Substitutions in a nanobody against an Aquimarina matrixin family metalloprotease

The target is a matrixin family metalloprotease from Aquimarina, possibly just one domain of it.

Target sequence: MKKLLLIISILSFLSCSSEEDHSPENIMDMIFVENPERTVKVNIIYVESQDSSDKSSYNLDEKEFINYLNGYYFHRLGIGLEIDESKKLINDELYDLTDNQGSEPSTFFTQSQETYDKDKINIYIIKRSNIRGIAGMGRSQRVLLTDEHLFTSTSPHEIGHALGLFHTHETGNIMSTEEKALRQSFNKEQEEKIKKRIDQINLGS

Starting nanobody (VHH), numbered sequentially along the chain: QVQLQESGGGLVQAGGSLRLSCAASGSLSSFYRFGWYRQAPGKQREFVAISIGAGTFYAGSVKGRFTISRDNAKNTVYLQMNSLEPEDTAVYYCNVQDRRGEYWGQGTQVTVSA

Backbone model:
């Protein structure tokens, strides 16, 4: 039997709870579990240009990012993401990724090999994307995210892909291709698939 | 369709403060995510702050200096900016999200002089 210990972060208590009776549905409350049943390590890889004059300054607070992911999407499943390493990858092709008629995933796989760690989820952050309508990519323990979309539903969506999930049409589902603004949760089948994948990742360590 | 109007930008000396406002045409209480982004000339738009439910999150360069908040009675989202630095110079954009979509304002200029 899984135990879910609900811990509301200090940041979330600033709201007056007595007035929440008149607020919209409280779907996006943060939930933290003290000892998640499963954990998986995450590397953050900042993609930089080889041209020093074009060097980006990434502005991410990694603790804020991991708390966002865990608090809204993963701790409620009994899964804890833990940042292990932060690295740089100097790679012009990823840094200035362009629309390549569907070859973008192959480019990502090829150009991420230097920093790929099979025992972790590898999150690559680029400053921008020239790909129309794409805020990120995920597959095979690799996630590519644009800086501007880190604190959106794109992040858990691409992590879902990296952990073996496919698209669905279920409204409100993180993996839905419909109405991205409504993405809030994984379903139970997806939860079990994610957990099995995390167990495989951890076993191979 | 939701309309957003930012205001409160302007010219301020380093070390000063500004409060940005984002007035929404619809009920703010129907939004579950609202935030601020900024774009300096010649640079990519970058994350500044978001509020999701009771949680708030900040970019590393502004944490401790900026505070996102809202007033549901006024249908307004705020960004309180303290201890401003020249590097904070940018156009600031309000962003809100409800069950139907994501909405952006037109932006307000903030200029911080040395």
């Amino acid at each position: 039997m899984k135990k879910l210990l609900l811990i509301i972060s200090i940041l979330s208590f600033l709201s007056c709870s007595s007035e929440e009776d008149h607020s919209p549905e409280n779907i996006m409350d943060m939930i933290f579990v003290e000892n998640p049943e499963r954990t998986v390590k995450v590397n953050i890889i900042y993609v930089e240009s080889q041209d020093s004059s074009d060097k980006s300054s990434y502005n991410l607070d990694e603790k804020e990012f991991i708390n966002y992911l865990n608090g809204y999407y993963f701790h409620r499943l009994g899964i804890g993401l833990e940042i292990d390493e932060s690295k740089k990858l100097i790679n012009d092709e990823l840094y200035d990724l362009t629309d390549n008629q569907g070859s973008e995933p192959s480019t990502f796989f090829t150009q991420s090999q230097e920093t790929y760690d099979k025992d972790k989820i590898n999150i690559y952050i680029i400053k921008r994307s020239n790909i129309r309508g794409i805020a990120g990519m995920g597959r095979s323990q690799r996630v590519l995210l644009t800086d501007e979309h880190l604190f959106t539903s794109t992040s858990p969506h691409e992590i879902g892909h990296a952990l073996g999930l496919f698209h669905t049409h279920e409204t409100g589902n993180i993996m839905s291709t419909e109405e991205k603004a409504l993405r809030q949760s994984f379903n139970k089948e997806q939860e079990e698939k994610i957990k099995k994948r995390i167990d495989q990742i951890n076993l191979g360590s | 369709q939701v309309q957003l109007q930012e205001s409160g930008g302007g010219l301020v000396q380093a070390g000063g403060s500004l409060r940005l406002s984002c007035a929404a045409s619809g009920s703010l209480s129907s939004f579950y995510r609202f935030g601020w982004y900024r774009q300096a000339p010649g640079k990519q738009r970058e994350f500044v702050a978001i509020s999701i439910g009771a949680g708030t999150f900040y970019a590393g360069s502004v944490k401790g200096r900026f505070t996102i908040s809202r007033d549901n009675a006024k249908n307004t989202v705020y960004l309180q900016m303290n201890s401003l630095e020249p590097e904070d110079t940018a156009v600031y954009y309000c962003n809100v999200q409800d069950r139907r979509g994501e909405y952006w304002g037109q932006g307000t200029q903030v200029t911080v002089s040395a």

Every structure and outcome below is a computed prediction, and no affinity has been measured.

Round 1 applies Y32V+A54E to the starting nanobody, the first parent. In CDR1, Y32 lies against target M28 and A181 and hydrogen bonds to the A181 backbone, while A54 in CDR2 has no consistent partner. Predicted affinity increases, and this variant becomes the parent. V32 only grazes A181 in this model, and E54 makes no lasting contact. The tyrosine's hydrogen bond appears dispensable, but the contacts do not explain the gain, and neither substitution can be credited alone.

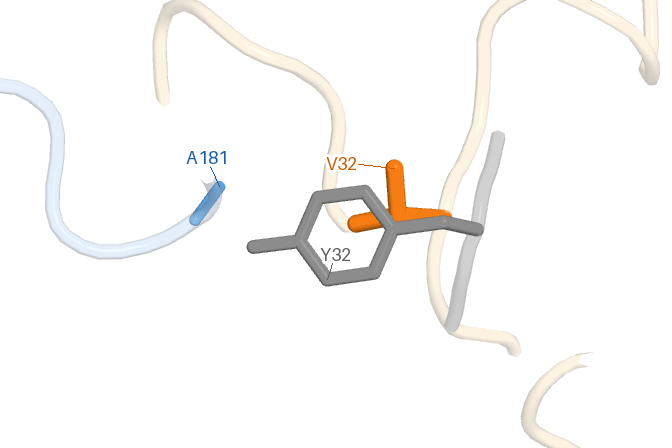
Y32V beside target A181, with the old binder laid onto the new pose, the old side chain in gray, the new one in orange and the target residue in blue. These views use one predicted model apiece and draw its polar contacts as dashes; the text counts only contacts that most of the models share.

Round 2 is Q97E, at a CDR3 glutamine that rests against target A181. The result is a predicted gain, so E97 is carried forward. The glutamate keeps the A181 contact, while binder I52 loses its packing against target Y72. Since the shape hardly changes, the new negative charge may suit nearby target K180, although no salt bridge is seen.

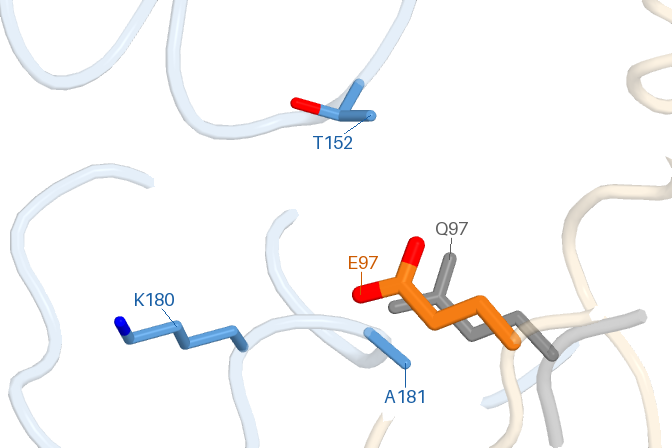
Q97E with target T152, K180 and A181.

Round 3 tries F57Y in CDR2, where the phenylalanine sits among target M30, E64, Y68, Y72 and F151. Predicted binding is far weaker, and the parent keeps F57. The variant cannot be placed on the target with confidence. A plausible reading is that this largely aromatic, nonpolar site has no room for an added hydroxyl, or no partner to compensate for burying it.

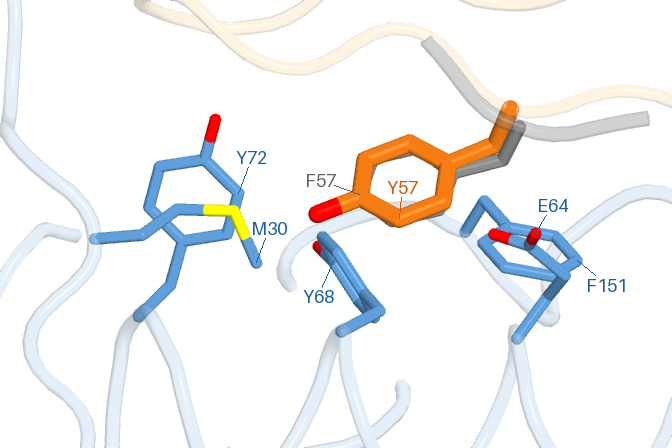
F57Y among target M30, E64, Y68, Y72 and F151.

Round 4 makes G53P, replacing a CDR2 glycine that just brushes target I27. This is predicted to be severely damaging and is dropped. No reliable pose emerges, so there are no new contacts to read. Proline restricts the backbone and adds a ring, either of which could disturb a loop lying this close to the target.

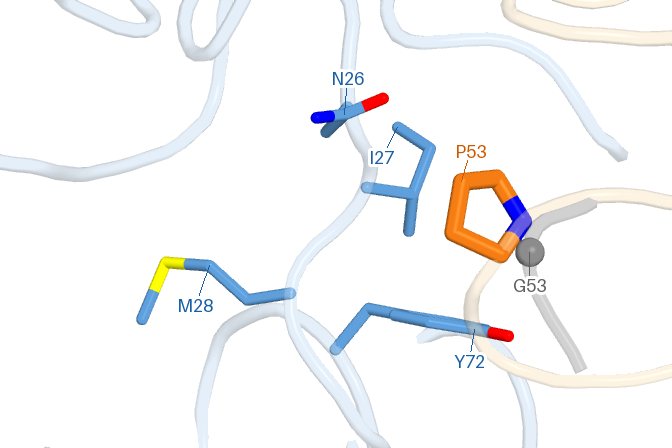
G53P laid onto the parent's pose, near target N26, I27, M28 and Y72.

Round 5 puts G53L at the same glycine beside target I27. Predicted affinity is much lower, so G53 stays. The pose is again uncertain. Leucine allows more backbone freedom than proline, so the two results together suggest that the position has little space for a side chain, or needs backbone angles that favor glycine.

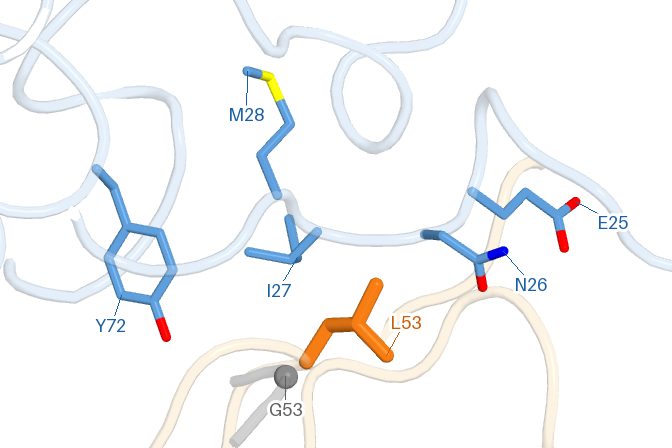
G53L laid onto the parent's pose, near target E25, N26, I27, M28 and Y72.

Round 6 combines S30N+I50W. S30 in CDR1 has no regular contact with the target, whereas I50 in CDR2 leans on target F151. A large predicted loss follows, and the pair is discarded. The complex has no dependable pose. Tryptophan crowding F151, which binder F47 and F57 also touch, seems the likelier cause, but S30N cannot be excluded.

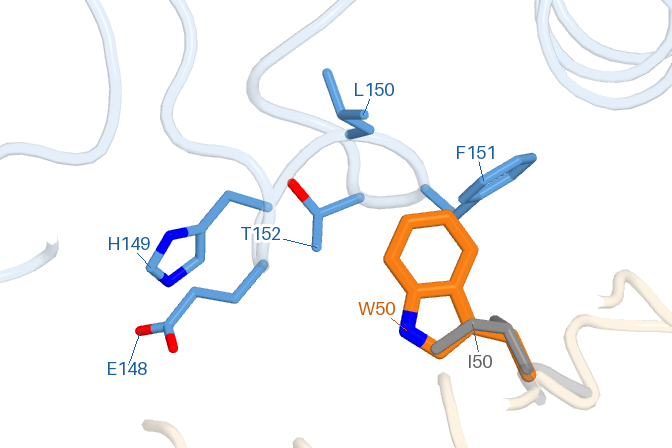
I50W laid onto the parent's pose, with target E148, H149, L150, F151 and T152.

Round 7 pairs V32N+R99T. In the current parent, V32 in CDR1 contacts target I27 and A181, and R99 in CDR3 lies along target L182. Predicted affinity decreases, leaving the parent as it is. N32 meets target N26 and hydrogen bonds to the A181 backbone, and T99 still reaches L182. Elsewhere, binder I52 regains its packing with target Y72, and binder R33 loses target T152. Both new side chains offer less nonpolar surface, which may cost more than a hydrogen bond repays, though their effects cannot be separated.

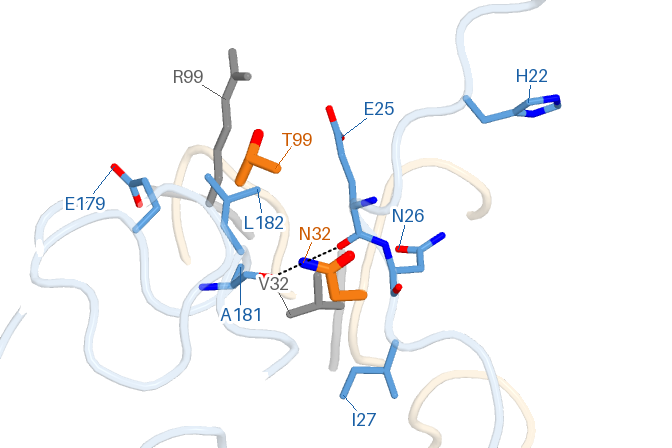
V32N+R99T with target H22, E25, N26, I27, E179, A181 and L182.

Round 8 is G55S, at a CDR2 glycine whose backbone hydrogen bonds to target Y72. Predicted binding is weaker, and the glycine is retained. S55 also hydrogen bonds to Y72 and adds a contact with target M30, so the contacts do not account for the loss. Perhaps the loop turns more easily with glycine here.

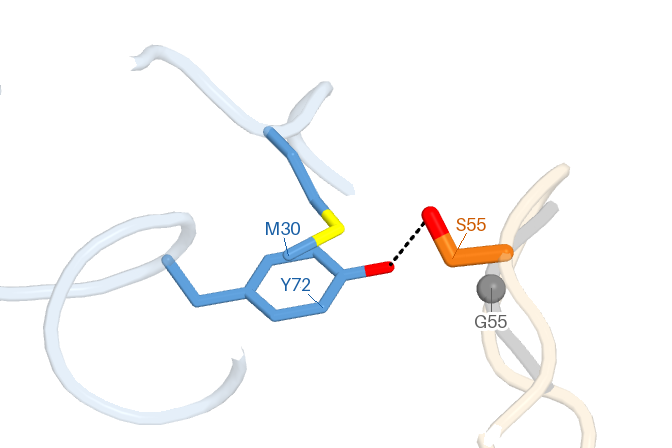
G55S next to target M30 and Y72.

Round 9 introduces S29Y in CDR1, where the parent's serine has no stable target contact. Predicted affinity is about the same, and the parent stands. Y29 skims target P24, and binder A59 picks up a contact with target N59. The ring probably buries too little surface to matter.

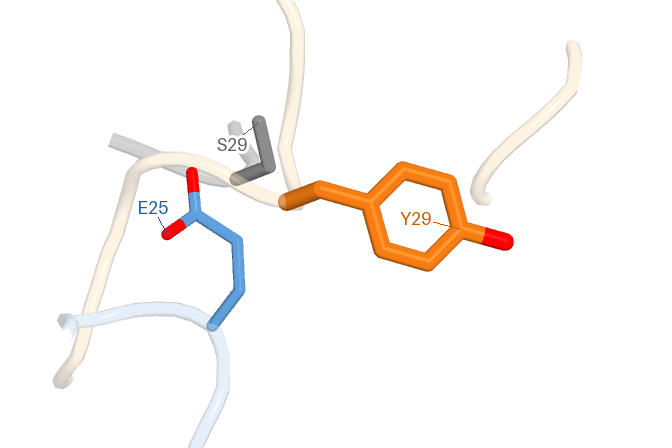
S29Y near target E25.

Round 10 tests F57I, at the CDR2 ring surrounded by target M30, E64, Y68, Y72 and F151. Predicted affinity decreases sharply, and the substitution is set aside. No convincing pose is found. Hydrophobicity alone seems insufficient: a shorter, branched side chain probably cannot fill the space that a flat ring occupies among the target's aromatics.

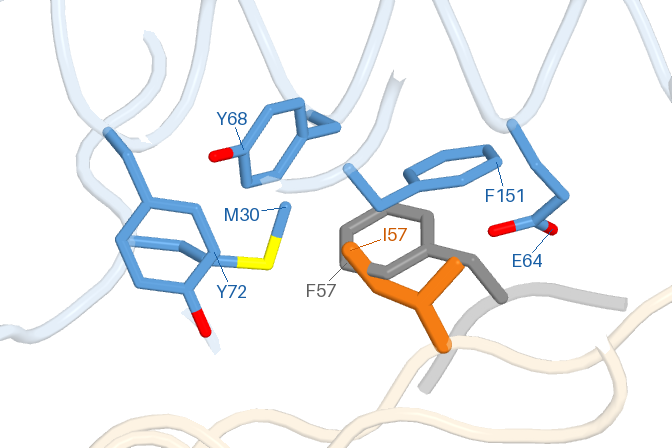
F57I among target M30, E64, Y68, Y72 and F151.

Round 11 makes I52K in CDR2. The isoleucine touches target Y68, and its backbone hydrogen bonds to target Y72. The substitution is predicted to be advantageous and joins the parent. K52 keeps the backbone bond and lies against target I27 and Y72 in place of Y68. No salt bridge appears, so the benefit may come from reach: lysine's long, flexible hydrocarbon stem can span both residues while its charged tip stays in water.

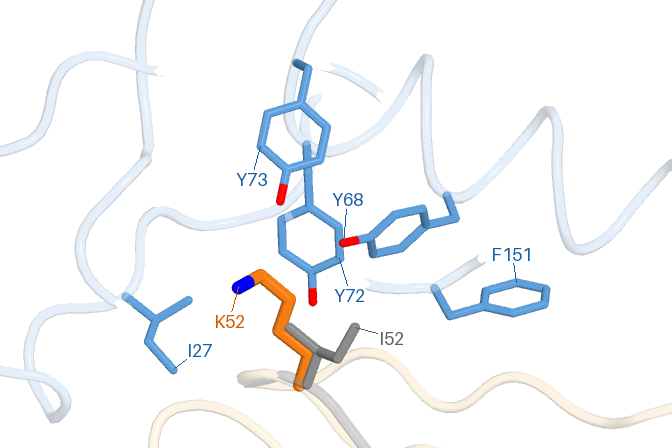
I52K with target I27, Y68, Y72, Y73 and F151.

Round 12 is T56S, at a CDR2 threonine in marginal contact with target E64. It is predicted to be tolerated, with no clear gain, and is not kept. S56 touches E64 just as lightly. Binder E46 gains a salt bridge with target K127, while binder E54 comes near the similarly charged target D29. These may offset each other, and the threonine's methyl group seems to contribute little.

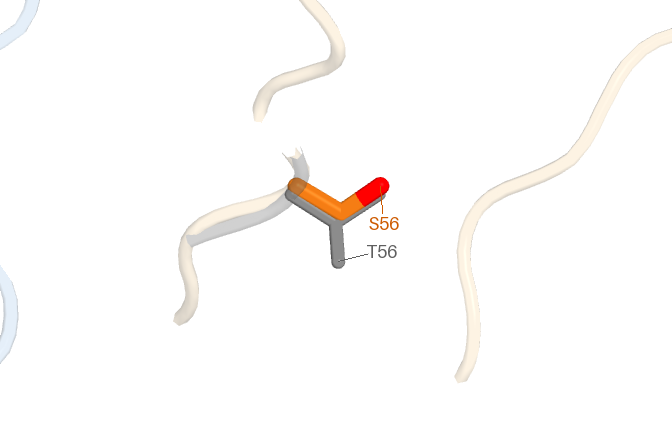
T56S, with no target residue close enough to be drawn.

Round 13 combines S29N+F57S. S29 in CDR1 now rests on target E25, and F57 in CDR2 still sits among target M30, E64, Y68, Y72 and F151. The predicted loss is large, and neither substitution is adopted. The variant has no trustworthy pose. Although the pair does not isolate it, removal of the ring is the likely cause, given the results for F57Y and F57I.

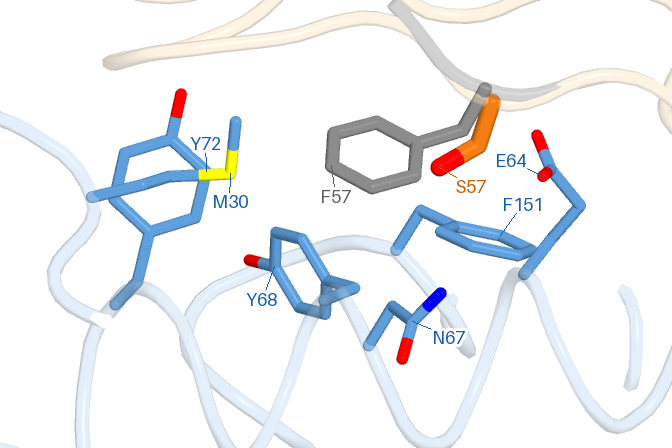
F57S laid onto the parent's pose, with target M30, E64, N67, Y68, Y72 and F151.

Round 14 tries A59S at the end of CDR2, where the alanine lightly touches target N59. Predicted binding is essentially unchanged, so A59 remains. S59 makes the same glancing contact, while binder S61 loses its hydrogen bonds to target N59. Those bonds may be worth little, as is common where water can take their place.

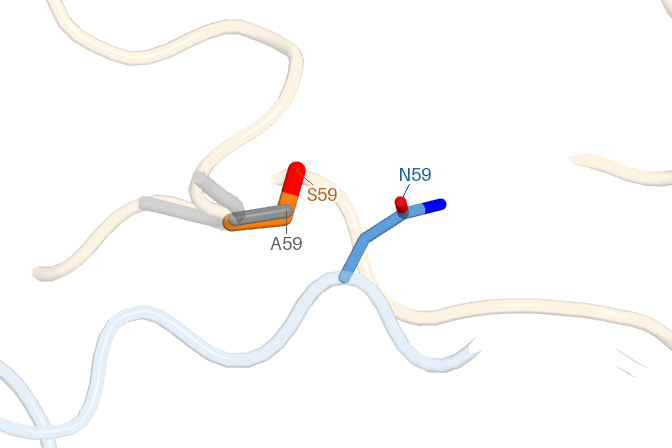
A59S beside target N59.

Round 15 makes K52L, at the CDR2 lysine that spans target I27 and Y72 and hydrogen bonds to Y72 through its backbone. Predicted affinity is far lower, and the parent keeps K52. L52 preserves the backbone bond and contacts target M28, Y68 and Y72, but not I27. Binder V32 loses target P24, I27 and A181, and binder E54 approaches the negative charge of target D29. Like isoleucine, leucine settles toward Y68, and here it seems also to loosen the neighboring CDR1 contacts.

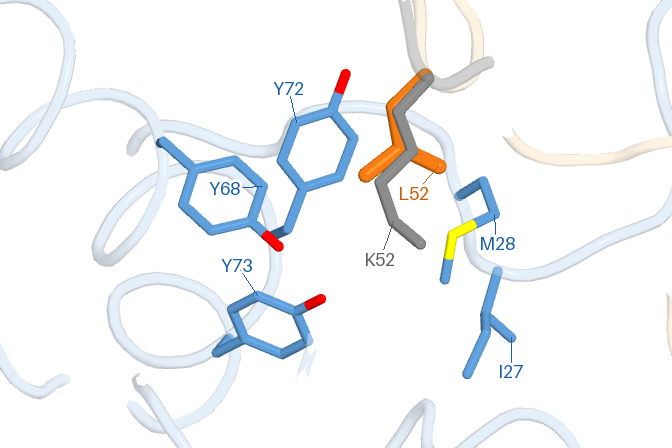
K52L with target I27, M28, Y68, Y72 and Y73.

Round 16 pairs F31I+A59H. F31 in CDR1 grazes target P24 and I27, and A59 in CDR2 grazes target N59. Predicted binding is much weaker, and the pair is dropped. I31 has no persistent contact, while H59 presses against target N59 and hydrogen bonds to the backbone of target Y58. The pose shifts: binder V32 loses target P24 and I27, binder K52 also loses I27, and binder E54 nears target D29. Either substitution could drive the shift, which appears to cost more than the histidine's contacts return.

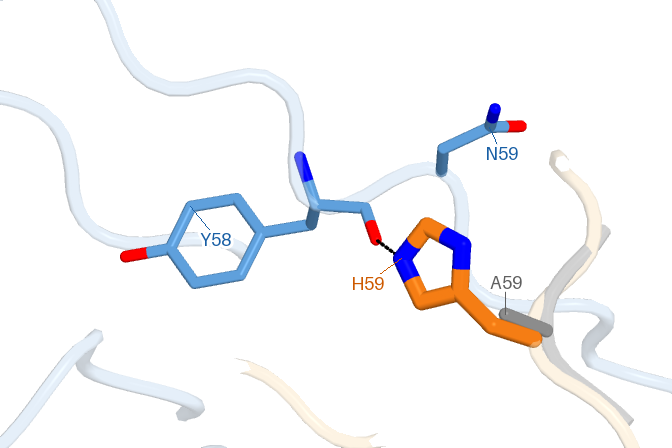
A59H beside target Y58 and N59.

The best design overall is the parent from round 11, carrying Y32V+I52K+A54E+Q97E. Its predicted affinity is much higher than that of the starting nanobody, and its interface is modelled with confidence.

Final sequence: QVQLQESGGGLVQAGGSLRLSCAASGSLSSFVRFGWYRQAPGKQREFVAISKGEGTFYAGSVKGRFTISRDNAKNTVYLQMNSLEPEDTAVYYCNVEDRRGEYWGQGTQVTVSA

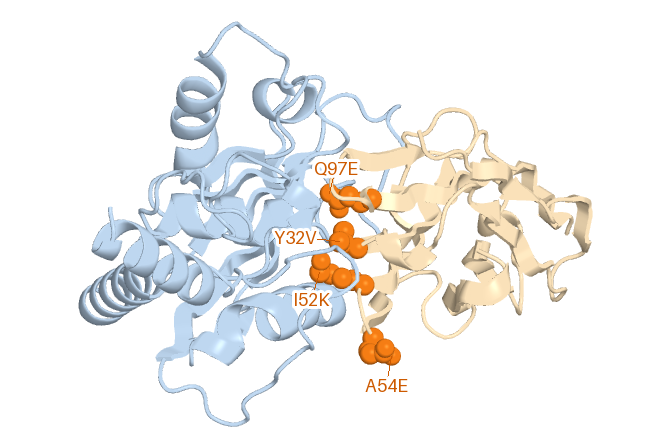
The whole final complex, with the target in pale blue, the binder in pale orange and the side chains of Y32V+I52K+A54E+Q97E as orange spheres.

For this target, the predictions favor an interface built around CDR2. Binder position 57 wants phenylalanine in the site formed by target M30, E64, Y68, Y72 and F151, with binder F47 and I50 also covering F151. Glycine is preferred at binder positions 53 and 55. At 52, lysine does better than isoleucine or leucine, apparently by reaching both target I27 and Y72. In CDR3, glutamate is favored over glutamine at 97, and R99 covers target L182. In CDR1, the small nonpolar V32 fits against target P24, I27 and A181, although that position is only ever changed alongside another.

The modelled framework adds salt bridges from binder R45 to target E148 and from binder K63 to target D61 and E64, plus backbone hydrogen bonding from binder G60 to target N59. No substitution tests these positions. S29Y, T56S and A59S are predicted to be tolerated but offer no advantage.

The predictions argue against replacing F57, even with tyrosine, and against adding side chains at binder G53 or G55. With less certainty, because the evidence comes from pairs, they also discourage extra bulk at binder positions 50 and 59, loss of the F31 ring, and short polar residues at 32 and 99. A new hydrogen bond is no assurance of a predicted gain here, especially if the binder gives up its packing against target P24 and I27.